A glutamate sits on a helix of ribonuclease VapC from an Actinomycetes bacterium, a negative charge beside a largely greasy stretch of strand. This was the site for a nanobody, whose three binding loops (CDR1, CDR2 and CDR3) were edited by a script. Nothing was measured in a lab: every structure was modelled, and each effect was judged from the predicted interface.

Target sequence: MIIYCDSSVLLKRVLDEAGAAEFRSQFQGFIDGGTALATSALGELEVSRVCRRHFGDEGLEDARAALEDIAIMAVSDAILRNAADIPHRHLRSADAIHVASAFTLRADLVLTEDRQMRTACEELGLPVG

Starting nanobody: EVQLQASGGGLVQAGGSLRLSCAASGRPNKISTIAWFRQAPGKEREFVTAIIWLNGYTSYTDSVKGRFTISRDNAKNTVYLEMNSLKPEDTAVYYCATGGYMDYTRESDEDLYDYWGQGTQVTVSS

Predicted complex (target, then binder):
């Protein structure tokens, strides 16, 4: 089982946001079960930028923690072309890269709270959690 | 950070077999691809095989398909290379490498890999 996580989901590992405690319990269940977890290099960038904004220079350690045990896909030329071709009208470029990455990985589940990303995943046959 | 230790090389007769090991110490932030490269005397280093840790997907250079098998042991953070039907042309220093992003289109690209082990010598005599 392969789960693709966007950056907002990964950030719940290190930020005190609504639903973080419930998410961390669920996420630990995936890790304990040996579930393959992934994001993209864009997701790594987004986590790193948010952590730096929130925690300053020490935020690199928090970003590392948020990404612990996460496989990271390159944002290749093929990913960018596939992202551009997603037919969903209102999907922004960053979200399109996440969707294209999850599709290319053949993720069994996509974890995201973004409504447009969830709709795009469903249209592509990618289950959303 | 990650340190890699390649071992298991040696001298073997043509047609023989060897098993190389690549043990990782430390815990990478990224779960990625593990690869074997080799460098024969006077030649450029070349890709041999890789395995994607996430899903176990493997790839092989054409000259080793059917003779070499890459595998992993998650419990030991170790990757193995089973080399069978060895030929004198397989004589080289073998390096394991890991790191970076997963990129299914560039597994043979040395620039994909952030961490490299010390090589282990494999010598195949006629």
């Amino acid at each position: 089982m392969i789960i693709y996580c966007d950056s907002s989901v990964l950030l719940k590992r290190v930020l005190d946001e609504a639903g973080a405690a419930e998410f961390r319990s669920q996420f630990q269940g995936f890790i304990d079960g040996g579930t393959a977890l992934a994001t993209s290099a864009l997701g790594e960038l987004e986590v790193s930028r948010v952590c730096r904004r929130h925690f300053g220079d020490e935020g690199l350690e928090d970003a590392r923690a948020a990404l612990e045990d996460i496989a990271i896909m390159a944002v290749s030329d093929a990913i960018l072309r596939n992202a551009a071709d997603i037919p969903h009208r209102h999907l922004r470029s960053a979200d399109a890269i996440h969707v294209a990455s999850a599709f290319t990985l053949r993720a069994d589940l996509v974890l995201t709270e973004d409504r447009q990303m969830r709709t795009a995943c469903e249209e592509l046959g990618l289950p959303v959690g | 950070e990650v340190q890699l230790q390649a071992s298991g090389g040696g001298l073997v007769q043509a047609g023989g077999s060897l098993r190389l090991s690549c043990a990782a110490s430390g815990r990478p932030n990224k779960i990625s691809t593990i690869a074997w490269f080799r460098q024969a005397p006077g030649k450029e280093r070349e890709f041999v095989t890789a395995i994607i840790w996430l899903n176990g997907y493997t790839s092989y250079t054409d000259s080793v398909k059917g003779r070499f098998t890459i595998s992993r042991d998650n419990a030991k953070n170790t990757v193995y290379l089973e080399m069978n039907s060895l030929k004198p042309e397989d004589t080289a220093v073998y390096y394991c490498a890991t790191g970076g992003y997963m990129d299914y289109t560039r597994e043979s690209d040395e620039d994909l890999y952030d961490y490299w082990g010390q090589g282990t010598q494999v010598t195949v005599s006629s």

Numbering runs sequentially along each chain, with no antibody scheme. In the starting model that glutamate, Glu44, formed a salt bridge with the binder's Lys30 and a hydrogen bond with its Tyr101. The binder's Met102 lay along the target's strand, making backbone hydrogen bonds with Ile72 and Ala74.

The first candidate put serine in place of Asn29 in CDR1, and predicted binding was about unchanged. The asparagine had only grazed the target's Leu67, Glu68 and Ile70, while the serine rested against Asp69. Trading one peripheral contact for another apparently mattered little, and the starting design stayed.

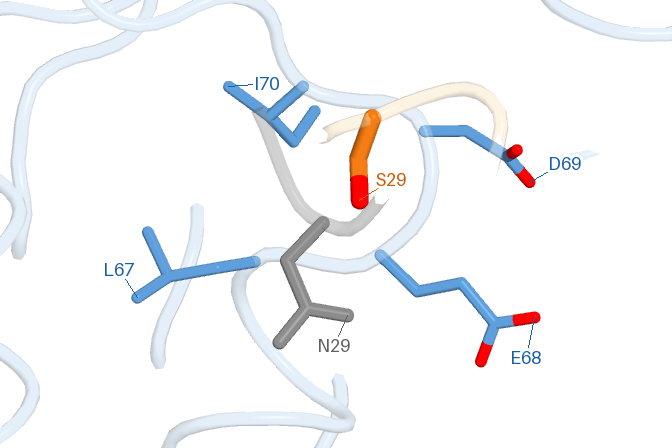
Serine in place of Asn29 near the target's Leu67 to Ile70, with the old side chain gray, the new one orange and target residues blue. Only one of the repeated predictions is pictured each time, with dashes for its possible hydrogen bonds; the description keeps to bonds found in a majority of the models.

Arginine in place of Lys30, also in CDR1, was computed to be unfavorable. The lysine had paired with the target's Glu44, and although arginine keeps the charge, the complex could no longer be modelled with confidence. Its broader tip may have fitted poorly here, but no contacts could confirm that.

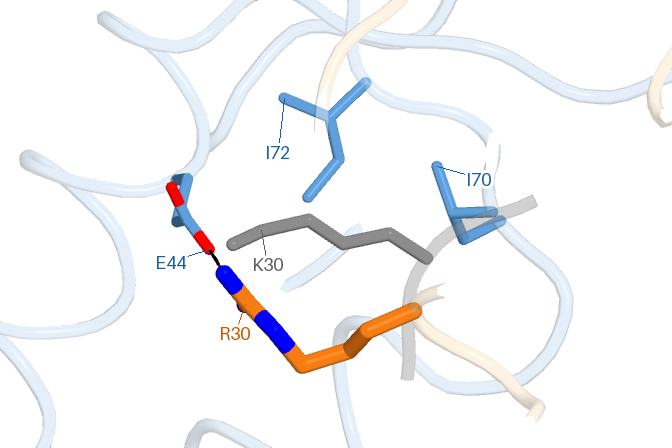
Arginine in place of Lys30, with the target's Glu44, Ile70 and Ile72.

With histidine in place of Arg27, leucine in place of Ile31 and histidine in place of Tyr101, the nanobody was predicted to bind far more weakly. No reliable pose emerged. The two CDR1 residues had made no lasting contact, whereas Tyr101 in CDR3 had packed against the target's Ala41, Glu44, Ile72 and Ala74. That made it the likeliest cause, though this candidate could not separate the edits.

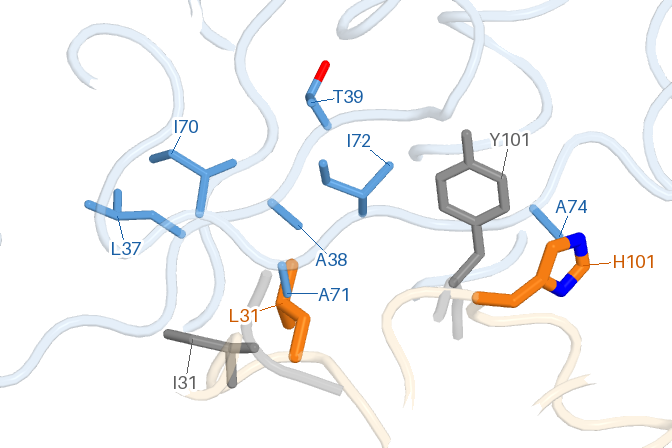
Histidine in place of Tyr101 and leucine in place of Ile31, overlaid on the earlier pose near the target's Leu37 to Thr39 and Ile70 to Ala74.

Leucine in place of Tyr101, on its own, was computed to be strongly unfavorable, and the binder's placement became uncertain. Leucine is hydrophobic, but it has neither a flat ring to lie between the target's helix and strand nor a hydroxyl to offer Glu44. Greasiness alone seemed insufficient.

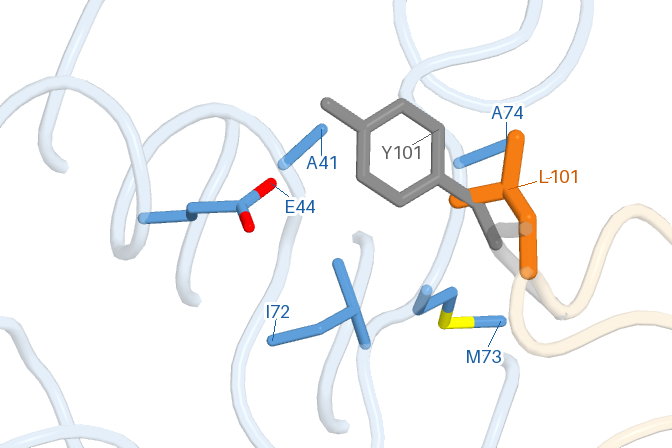
Leucine in place of Tyr101, with the target's Ala41, Glu44 and Ile72.

Another candidate combined asparagine in place of Lys30, valine in place of Leu54 and leucine in place of Met102. It was predicted to bind more weakly, with no trustworthy pose. The edits removed the charge facing the target's Glu44, shortened the CDR2 side chain touching Ala36 and Leu105, and put a branched one against the Ala71 to Met73 strand. Any of them could have contributed.

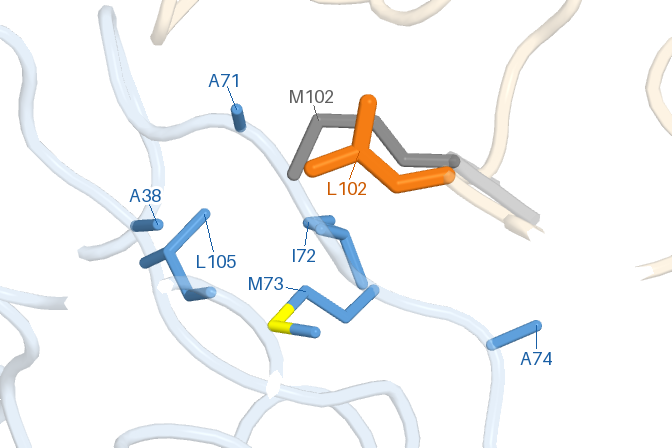
Leucine in place of Met102, with the target's Ala71, Ile72, Met73 and Leu105.

Aspartate in place of Tyr101 was predicted to weaken binding greatly, and the model settled on no convincing arrangement. Like leucine, it probably could not reproduce the tyrosine's packing and hydrogen bond. It would also bring a negative charge close to the target's Glu44.

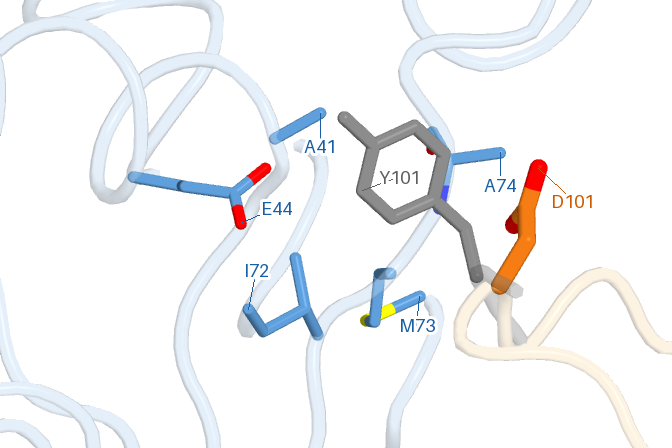
Aspartate in place of Tyr101, overlaid on the earlier pose beside the target's Ala41, Glu44 and Ile72.

Tyrosine in place of Asn29, methionine in place of Leu54 and proline in place of Tyr104 were together computed to be roughly neutral. The new Tyr29 found no steady partner, and Met54 touched the target's Ala71 instead of Ala36 and Leu105. In CDR3, Pro104 gave up the tyrosine's contact with the target's Thr104. That contact looked dispensable, unless another edit compensated. The starting nanobody remained the best design so far.

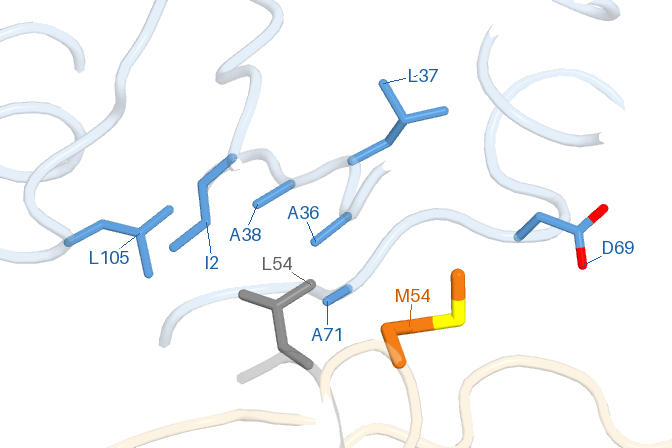
Methionine in place of Leu54, with the target's Ala36, Ala71 and Leu105.

The candidate with tyrosine in place of Leu54 was predicted to bind much more weakly and could not be placed reliably. Leucine had occupied a nonpolar patch formed by the target's Ala36 and Leu105. A long, rigid ring with a polar tip may have been too much for a spot that had tolerated flexible methionine.

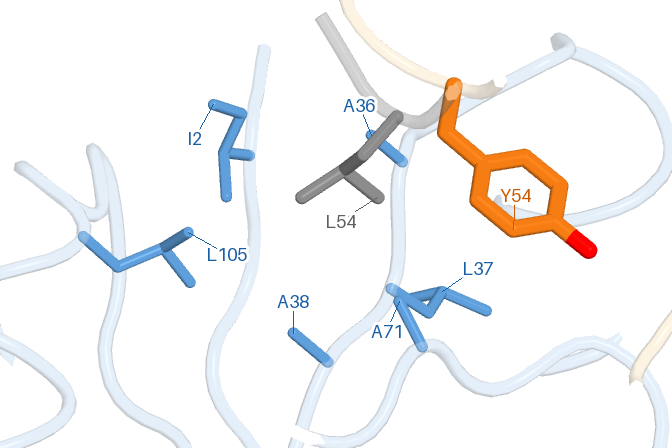
Tyrosine in place of Leu54, overlaid on the earlier pose near the target's Ala36, Ala38 and Leu105.

Arginine in place of Gly100 in CDR3 was computed to be favorable. The glycine had made no steady contact, but the arginine reached the target's Glu44 and formed a salt bridge. This apparently outweighed the loss of packing between the binder's Met102 and the target's Ile72. Arginine had been unfavorable at position 30, so where the charge came from seemed to matter. This candidate became the best design so far.

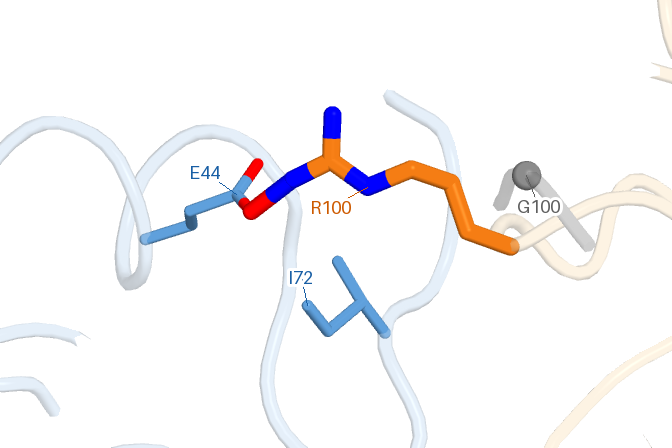
Arginine in place of Gly100, with the target's Glu44 and Ile72.

On that background, valine in place of Ile31, leucine in place of Arg100 and alanine in place of Tyr104 gave far weaker predicted binding and no dependable pose. Ile31 had no steady partner, but leucine could not keep the salt bridge to the target's Glu44, and alanine removed a ring that by then lay against Met73 and Thr104. How the loss divided among the edits was unclear.

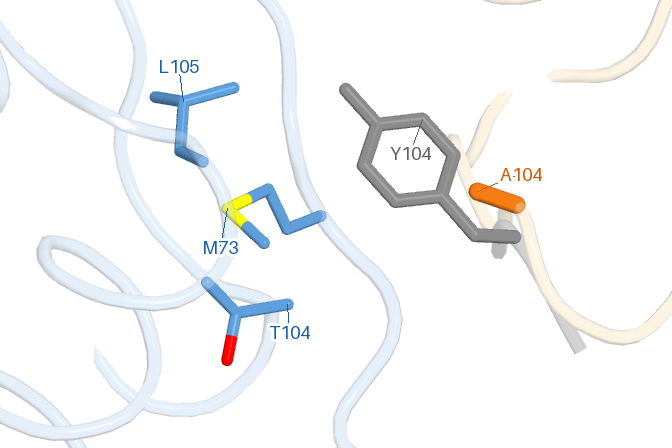
Alanine in place of Tyr104, with the target's Met73, Thr104 and Leu105.

With isoleucine in place of Leu54, the nanobody was predicted to bind more tightly. In the best design so far, the leucine had touched the target's Ala36 and Ala71. Isoleucine kept both and added Leu105, while the binder's Met102 regained its packing on Ile72. The two side chains are the same size, so branching nearer the backbone presumably suited this patch better. The edit was carried forward.

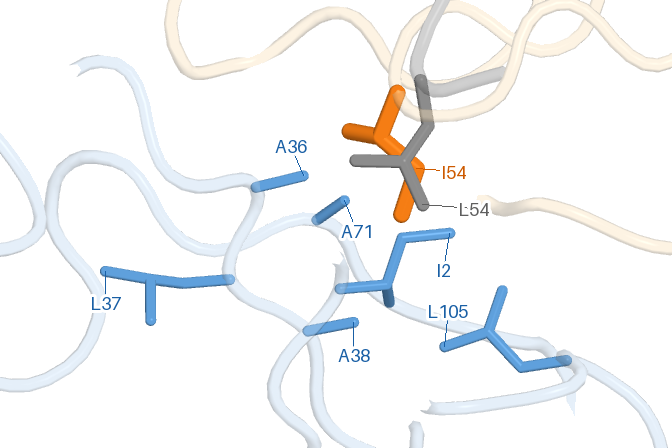
Isoleucine in place of Leu54, with the target's Ala36, Ala71 and Leu105.

Phenylalanine in place of Asn29, glutamate in place of Asp103 and arginine in place of Tyr104 were computed to be very unfavorable as a set. The original residues had rested on the target's Asp69, Ala74 and Thr104, respectively. Arg104 might have been repelled by the target's nearby Arg106, but with the pose uncertain and the edits combined, that was only a guess.

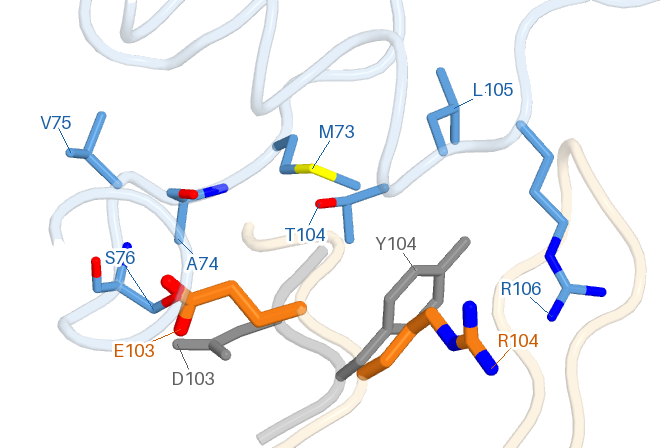
Arginine in place of Tyr104 and glutamate in place of Asp103, overlaid on the earlier pose near the target's Ala74, Thr104 and Arg106.

Glycine in place of Lys30 was predicted to tighten binding. By this stage Arg100 was paired with the target's Glu44, and the lysine had no steady contact left. Glycine merely brushed the target's Ile70, while Arg100 gained packing on Ile72 and Asn29 came away from Asp69. Removing a long, now redundant positive side chain may have given the arginine room to settle. The glycine was kept.

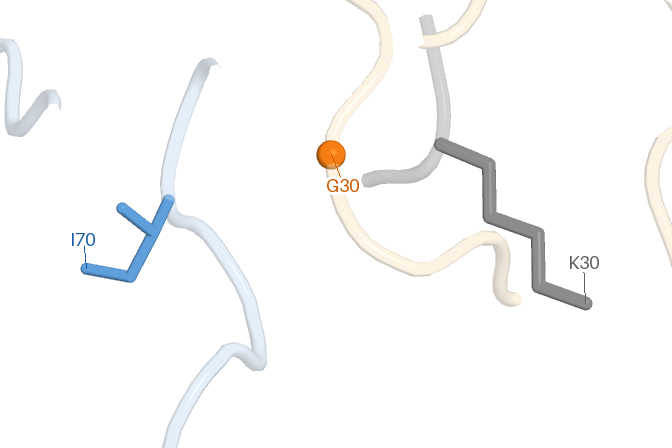
Glycine in place of Lys30, with the target's Ile70.

A candidate with phenylalanine in place of Met102, phenylalanine in place of Leu112 and serine in place of Asp114, all in CDR3, was computed to be favorable. Phe102 kept the methionine's packing on the target's Ala71, Ile72, Met73 and Leu105, along with its backbone hydrogen bonds. Positions 112 and 114 stayed off the target. Elsewhere, Tyr101 gained contact with Ala74, while the binder's Ser32 lost a hydrogen bond to the Ile72 backbone and Arg100 lost its packing there. The ring may have filled the nonpolar surface better, but no edit could be credited alone. All three entered the best design so far.

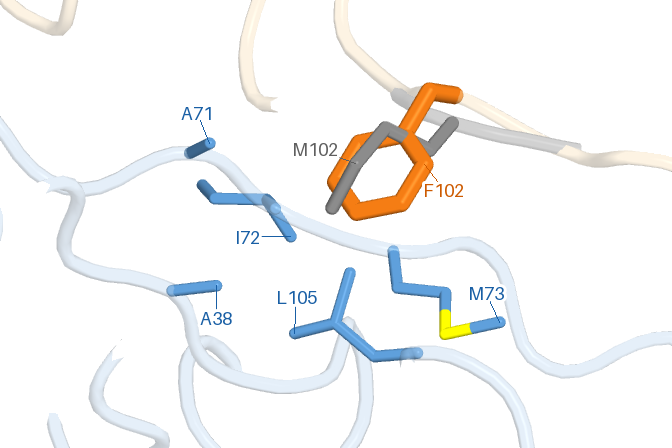
Phenylalanine in place of Met102, with the target's Ala71, Ile72, Met73 and Leu105.

Tyrosine in place of Phe102 was predicted to bind far more weakly. The backbone hydrogen bonds survived, as did packing on the target's Met73 and Leu105, but packing on Ala71 and Ile72 disappeared. The added hydroxyl probably found neither room nor a partner in these nonpolar surroundings and displaced the ring.

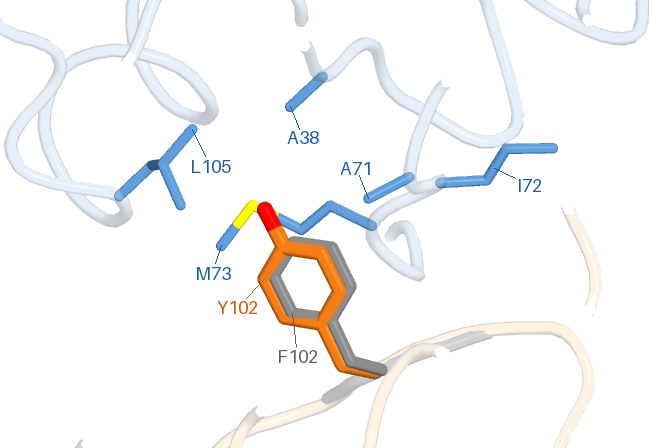
Tyrosine in place of Phe102, with the target's Ala38, Ala71, Ile72 and Met73.

Threonine in place of Pro28 in CDR1 made little computed difference. The proline had only skimmed the target's Glu68 and Asp69, and threonine made no lasting contact, so there seemed little to lose. The proline stayed.

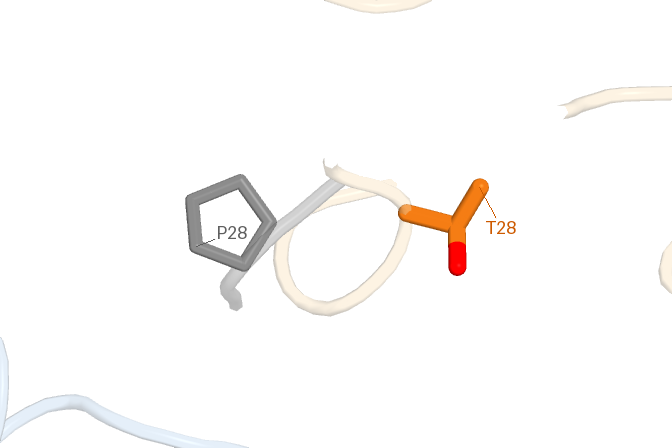
Threonine in place of Pro28, with the old binder overlaid on the new pose and no target residue close enough to draw.

For serine in place of Asp111 in CDR3, predicted binding was essentially level. Neither residue engaged the target, which probably explained why removing the charge did so little. The edit was not adopted.

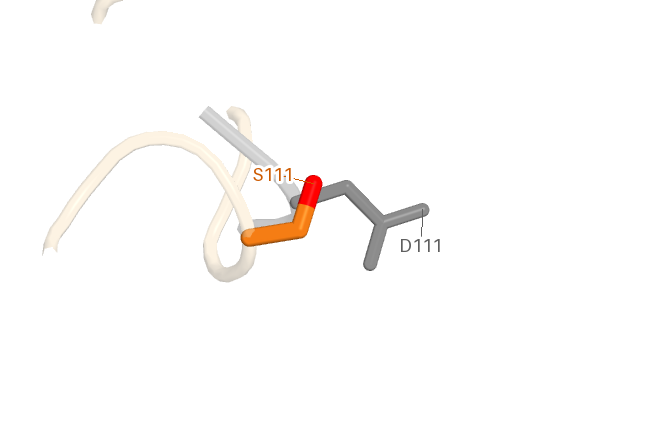
Serine in place of Asp111, with no target residue close enough to draw.

The best design overall carried Gly30, Ile54, Arg100, Phe102, Phe112 and Ser114. Its interface was modelled with confidence, and it was predicted to bind far more tightly than the starting nanobody.

Final nanobody: EVQLQASGGGLVQAGGSLRLSCAASGRPNGISTIAWFRQAPGKEREFVTAIIWINGYTSYTDSVKGRFTISRDNAKNTVYLEMNSLKPEDTAVYYCATGRYFDYTRESDEDFYSYWGQGTQVTVSS

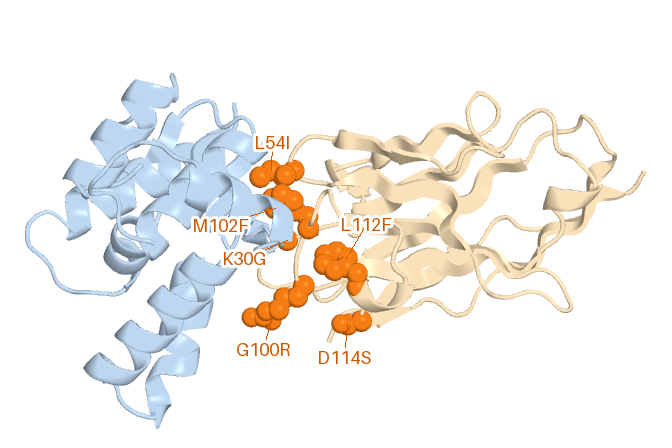
The final complex, with the target pale blue, the binder pale orange and side chains that differ from the start as orange spheres.

For this target, the predictions favored an interface carried by binder positions 100 to 102. The target's Glu44 was best served by arginine at 100 for a salt bridge and tyrosine at 101 for a hydrogen bond and ring packing. Position 102 suited a large, wholly nonpolar side chain, with its backbone bonded to the target's Ile72 and Ala74. Isoleucine was preferred at 54, ending up against the target's Ala36, Ala38 and Ala71, and glycine was favored at 30 once Arg100 was present. The binder's Asp103 and Tyr104 added contacts of less certain value, while positions 28, 29 and 111 showed some tolerance.

The predictions argued against replacing Tyr101, against tyrosine at 54 or 102, and against arginine at 30 in the starting design. They favored polar groups aimed at Glu44 and closely fitting, nonpolar side chains over the neighboring strands.